A lysine at the very end of the target chain stood out in this site, offering both a positive charge and a long hydrocarbon stem to pack against. The target was a carrier domain-containing protein from the Terrabacteria group, possibly a single domain of it, and the binder was a nanobody.

Target sequence: MTTINEDVFKIVAQVAKKKSEDLNLETRLAEDLMLKSMSKIELAALLENKFNITISNFEIRLPKNIKEIIELVQSKIK

Starting nanobody: DVQLVESGGGLVQAGGSLGLSCAASGTIGSIFFVGWYRQAPGKQREMVATSNSSGGALYADSAKGRFTISRDNAKNTVYLQMNSLKPEDTAVYYCNYDIIIGSRSSTDYWGQGTQVTVSS

Computed backbone of the complex, before any changes:
């Protein structure tokens, strides 16, 4: 049984080439993980596939940290 | 523990405006995500507007240009200004307050809802 949070941590870790265990809710996408626009497009695609949701290029640019990614995903599922 | 109290719902004519508020008490932590969701009879609950922890706002397509989410962090209150209301906006509106409780953990709270009814 895997929570939404755990799945998001794993996906972000995959895109950022980090270990999931090293990430937390306040980890910043740009400043801490150095994620660029192409990596955010990849991130959106992985999240869409995992959760069966739609995330636009505009929407994926709003989150600044992992908590905000989780909340974007939850907003589409809630 | 956090308790949420929604207010501002009611009956309004199409084209009118309503302001919803959601006051949180017993807030834990200083970083939170807030949102407004709605559920019409026989339909699934849908997102209307959210404000992330950085203040960025996201709106459902049906709400863009008509609704505005805002927050007053000093009062732990989130608002939804709804303009140009349509009968399709009729629903129970819920606020959702999501807070960090650990380095990798968060939890959310839901209000009991406030009814918005838009007559033609």
């Amino acid at each position: 049984m895997t929570t939404i949070n755990e799945d998001v941590f794993k996906i972000v870790a995959q895109v950022a080439k980090k270990k999931s265990e090293d990430l937390n809710l306040e980890t910043r996408l740009a400043e801490d993980l150095m994620l660029k626009s192409m990596s955010k497009i990849e991130l959106a695609a992985l999240l869409e596939n995992k959760f069966n949701i739609t995330i636009s290029n505009f929407e994926i640019r709003l989150p600044k940290n992992i908590k905000e990614i989780i909340e974007l995903v939850q907003s589409k599922i809630k | 523990d956090v308790q949420l109290v929604e207010s501002g719902g009611g009956l309004v004519q199409a084209g009118g405006s309503l302001g919803l508020s959601c006051a949180a008490s017993g807030t834990i932590g200083s970083i939170f995500f807030v949102g407004w969701y709605r559920q019409a009879p026989g339909k699934q609950r849908e997102m209307v507007a959210t404000s992330n922890s950085s203040g960025g706002a996201l709106y459902a397509d049906s709400a863009k240009g008509r609704f505005t989410i805002s927050r007053d962090n000093a009062k732990n209150t989130v608002y939804l200004q709804m303009n140009s209301l349509k009968p399709e906006d009729t629903a129970v509106y819920y606020c959702n307050y999501d807070i960090i409780i650990g380095s990798r953990s968060s939890t959310d709270y839901w209000g009991q809802g406030t009814q918005v009814t838009v007559s033609s």

All structures and binding outcomes here came from computation, not experiment. Numbering is sequential along each chain, not by an antibody scheme, and residues are the binder's unless assigned to the target.

Initially, Y37, N96, D108 and W110 surrounded that lysine, target K78. CDR1 rested on target E71, CDR2 hydrogen-bonded to target E68, and CDR3 reached the loop around target L25. Each step modified the template, meaning the best design so far.

## Step 1: S54R

S54R in CDR2 was predicted to disfavor binding. S54 had lain against target K64 and hydrogen-bonded to target E68 through both backbone and side chain. Arginine could in principle pair with that glutamate, but the variant had no reliable pose to explain the loss. The template stayed unchanged.

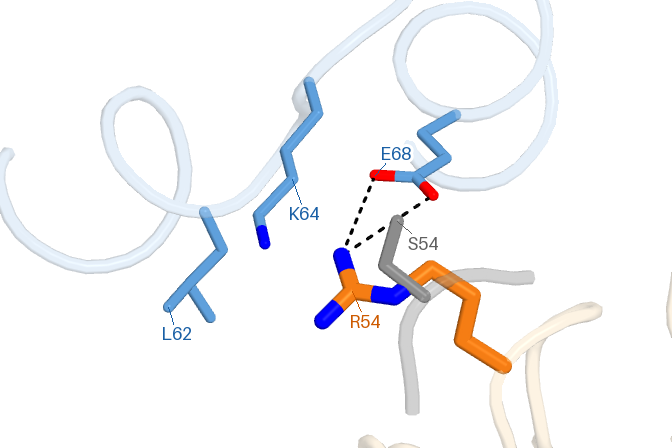
S54R beside target L62, K64 and E68, with the old side chain gray, the new one orange and target residues blue. In every panel, a dashed line is a polar contact in that particular model; only those that persist from model to model count as bonds in the text.

## Step 2: F33W/L58F

The F33W/L58F variant was expected to bind less tightly than the template. F33 in CDR1 had rested on target E71, and L58 in CDR2 on target L62. Enlarging both may have crowded the interface, although the new contacts were uncertain.

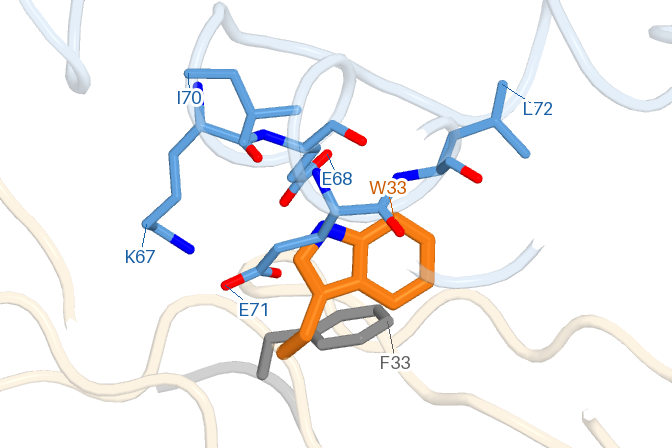
F33W, overlaid on the earlier pose, near target K67, E68 and E71.

## Step 3: I31V/D98Q/R104M

The computed effect of I31V/D98Q/R104M was negative. I31 and D98 had only grazed the target, whereas R104 had packed against target F9 and N24 and hydrogen-bonded to the backbone of target S20 and L23. Methionine cannot donate those bonds, making it a plausible culprit, but no dependable pose confirmed this.

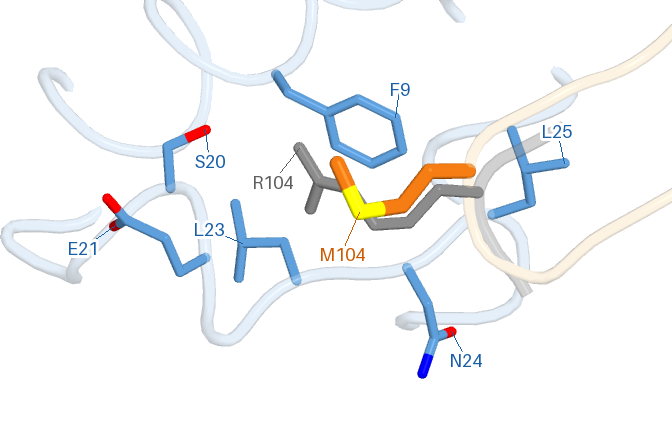
R104M, overlaid on the earlier pose, near target F9, S20, L23 and N24.

## Step 4: G29P/I31V/S54N

For G29P/I31V/S54N, predicted binding worsened. G29 had made no lasting contact, and I31 had just brushed target E26. Proline may have strained CDR1, or asparagine may have disturbed the bonds to target E68; the modelled complex was too uncertain to tell.

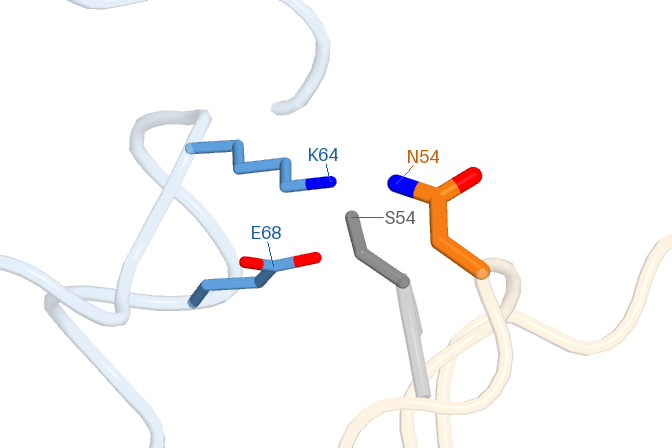
S54N beside target K64 and E68.

## Step 5: S54F/I100G/R104N

S54F/I100G/R104N disfavored binding in the prediction. Together they removed the hydroxyl bonded to target E68, the side chain lying on target L25 and K67, and arginine's reach toward target S20 and L23. Any of these losses could have mattered, and no convincing pose emerged.

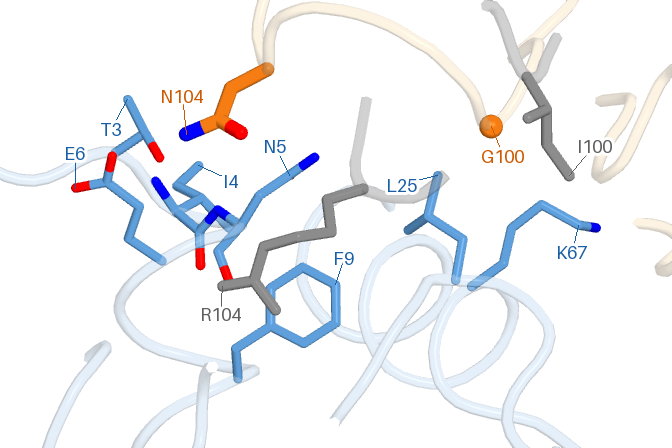
R104N and I100G, overlaid on the earlier pose, near target N5, F9, L25 and K67.

## Step 6: N96E/G102M

The N96E/G102M variant was predicted to bind more weakly than the template. N96 had hydrogen-bonded to target K78, while G102 had skimmed target L25. Glutamate looked complementary to the lysine, but might have repelled the acidic D98 and D108 nearby. The new contacts remained unresolved.

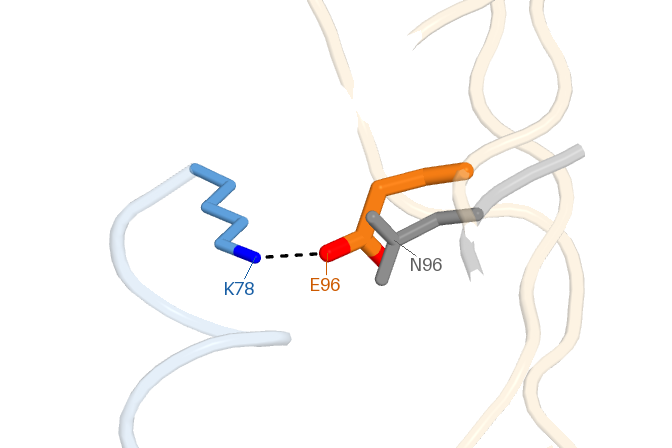
N96E beside target K78.

## Step 7: I31V/I100P

I31V/I100P had a negative effect on modelled binding. Proline restricts the backbone and lacks isoleucine's reach, so it may have cost the packing against target L25 and K67. The variant could not be placed reliably, and neither substitution was tested alone.

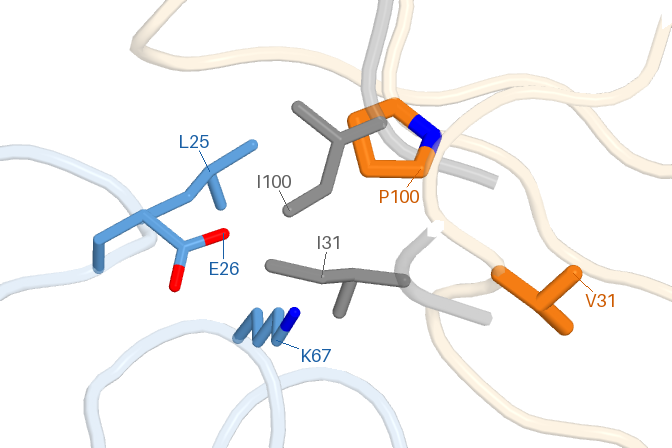
I100P and I31V with target L25, E26 and K67.

## Step 8: F33R

With F33R, predicted binding worsened. The phenyl ring had lain against target E71, and arginine offered an opposite charge to that glutamate, yet gave no trustworthy pose. Nonpolar packing seemed more useful here than charge pairing.

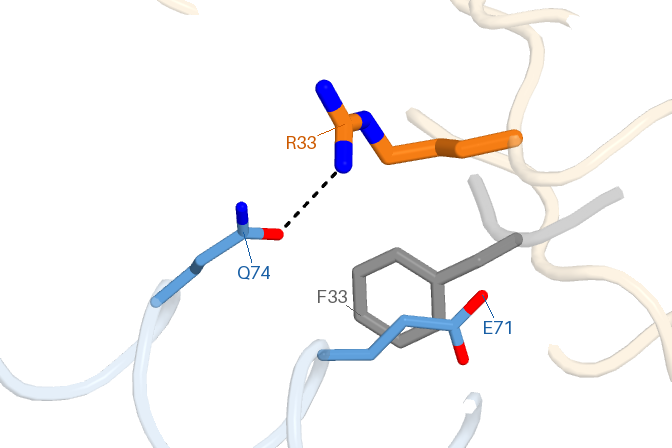
F33R beside target E71 and Q74.

## Step 9: D98H/G102P/S103T

D98H/G102P/S103T in CDR3 was computed to disfavor binding. D98 had lightly touched target Q74 and K78, and S103 had shared a backbone-to-backbone hydrogen bond with target L25. Such bonds depend on loop shape, which an adjacent proline might have altered, though no firm pose showed this.

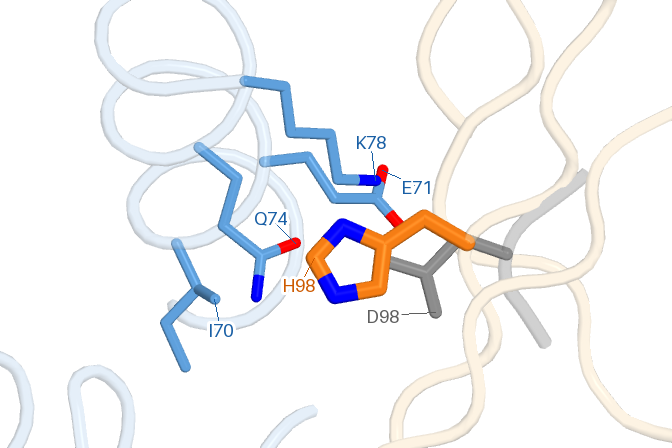
D98H, overlaid on the earlier pose, near target E71, Q74 and K78.

## Step 10: I31V/F33R/L58N

The I31V/F33R/L58N variant was expected to bind less well than the template, still the starting design. It repeated the unfavorable F33R and made the residue against target L62 polar. Lost nonpolar packing was a reasonable explanation, but its placement was uncertain.

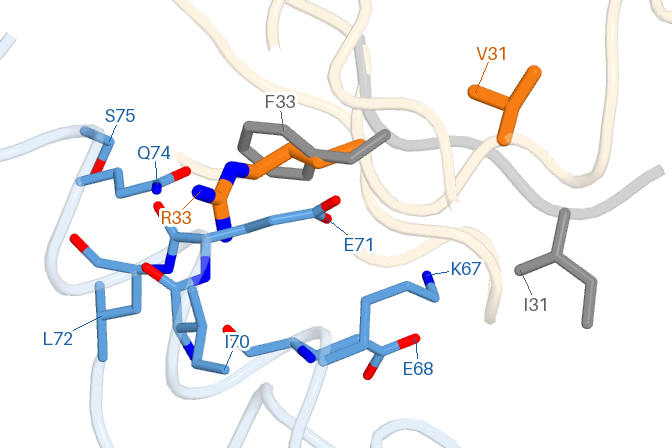
F33R and I31V, overlaid on the earlier pose, near target K67, E71 and Q74.

## Step 11: F32L/S54R/S105D

The predicted effect of F32L/S54R/S105D was positive, and this became the template. Where F32 had hardly reached target K67, L32 packed against target K67 and E71. R54 formed a salt bridge with target E68 and a hydrogen bond to the backbone of target L62, despite the like charge of target K64 nearby. D105 stayed peripheral. Elsewhere, F33 gained contact with target Q74 and K78, and T50 with target S75.

Because S54R alone had been unfavorable, the gain apparently needed at least one of its companions.

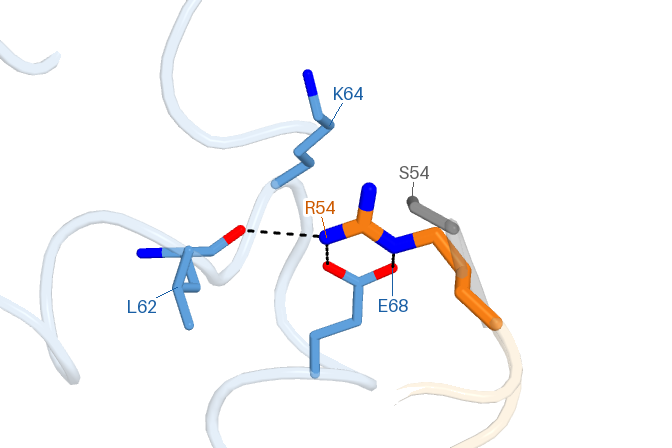
S54R among target L62, K64 and E68.

## Step 12: D98S

With D98S, computed binding improved, and the substitution was kept. In the updated template, D98 had formed a salt bridge with target K78; serine instead hydrogen-bonded to both target Q74 and K78. Hydrogen bonds also appeared between S106 and target Q74, and between the R104 backbone and target N5. With D108 available to the lysine, a charge at position 98 was perhaps unnecessary.

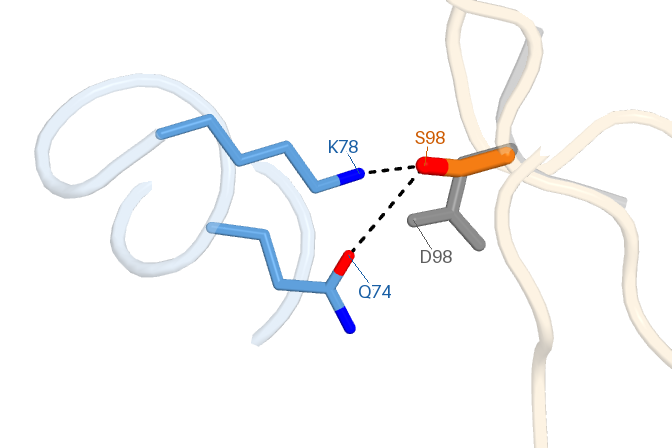
D98S beside target Q74 and K78.

## Step 13: F33L/S98L

F33L/S98L was predicted to favor binding, and both were carried forward. F33 had spanned target E71, Q74, S75 and K78, while the smaller L33 settled on target Q74 and S75. L98 traded serine's hydrogen bonds for packing against target Q74, and L58 reached target S75.

Y37 and S106 lost hydrogen bonds, and W110 left target K78. A better nonpolar fit along the helix may have outweighed these losses, though neither leucine could be credited separately.

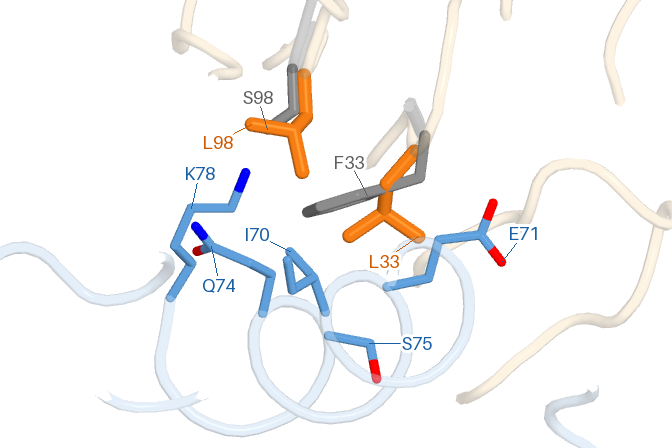
F33L and S98L with target E71, Q74, S75 and K78.

## Step 14: N52F

The N52F variant was expected to bind more tightly and became the template. N52 had by then only grazed target E71. Phenylalanine lay across target E71 and S75, and the L33 backbone gained a hydrogen bond to that glutamate. The ring probably covered helix surface that asparagine had left open.

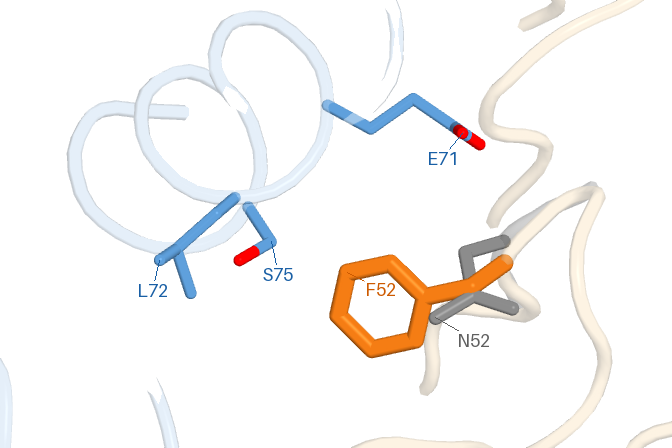
N52F beside target E71, L72 and S75.

## Step 15: L33R/S53D/D105S

The modelled effect of L33R/S53D/D105S was strongly negative, so the template stood. L33 had packed along the helix, S53 had hydrogen-bonded to target E71 through backbone and side chain, and D105 had made little contact. No reliable pose emerged, but lost leucine packing and an aspartate facing a glutamate were both plausible penalties.

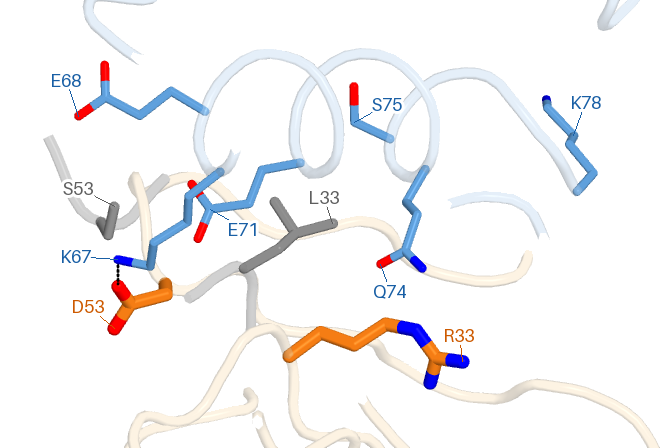
L33R and S53D with target E68, E71, Q74 and S75.

## Step 16: L32Q/L33S

For L32Q/L33S, predicted binding worsened, and neither was kept. Q32 retained packing against target K67 and E71 and added a hydrogen bond to the backbone of target K67. S33 still touched target E71, but lost its backbone bond there and its packing against target Q74 and S75. F52 shifted from target S75 to target L72. New contacts, including those of T50 and W110, apparently did not make up for the leucines.

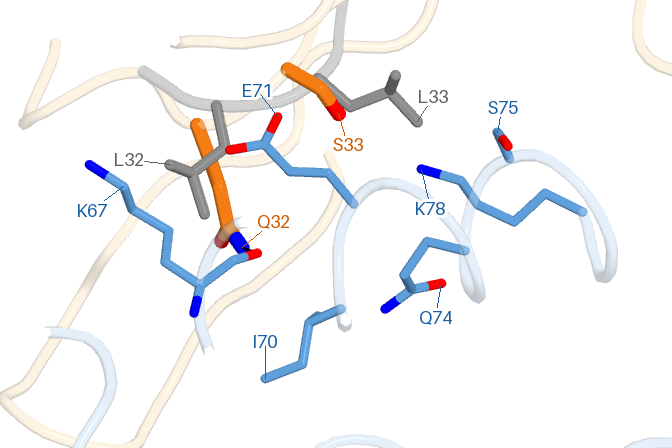
L32Q and L33S with target K67, E71, Q74 and S75.

## Step 17: S53R

S53R in CDR2 was predicted to disfavor binding strongly and was dropped. Arginine kept the backbone bond to target E71 but lost serine's side-chain bond, and it lay against the like-charged target K67. The L33 backbone also lost its bond to target E71. Repulsion and a disrupted hydrogen-bond network probably both contributed.

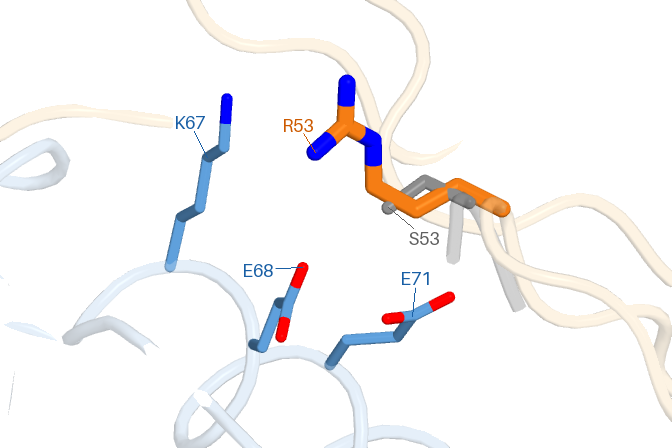
S53R beside target K67, E68 and E71.

## What the predictions favored

The best design came from step 14 and carried F32L/F33L/N52F/S54R/D98L/S105D. Its predicted binding was far better than that of the starting nanobody, and its interface was modelled with confidence.

Final nanobody: DVQLVESGGGLVQAGGSLGLSCAASGTIGSILLVGWYRQAPGKQREMVATSFSRGGALYADSAKGRFTISRDNAKNTVYLQMNSLKPEDTAVYYCNYLIIIGSRDSTDYWGQGTQVTVSS

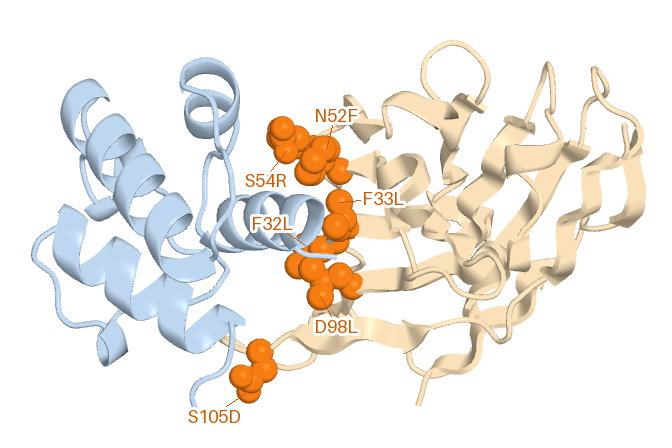
The final complex, with the target pale blue, the binder pale orange and side chains that differ from the start as orange spheres.

Along the target helix from K67 to S75, the predictions favored nonpolar side chains despite the polar surface: leucines at binder positions 32, 33 and 98, and phenylalanine at 52. Within that patch, target E71 took hydrogen bonds from the small S53 and the L33 backbone. R54, against target L62 and E68, was accepted only in combination.

The favored design also preserved an anchor at each end. Aromatic Y37, polar N96 and acidic D108 held target K78, while nonpolar I100, the S103 backbone and the long hydrogen-bond donor R104 held the region around target L25.

The predictions argued against charged residues at binder position 53 and arginine or serine at 33. Variants that put proline in the loops or replaced R104 also fared worse, though always alongside other substitutions. An opposite charge nearby was not enough to make a charged substitution favorable; close packing with intact bonds to target E71 was the better guide.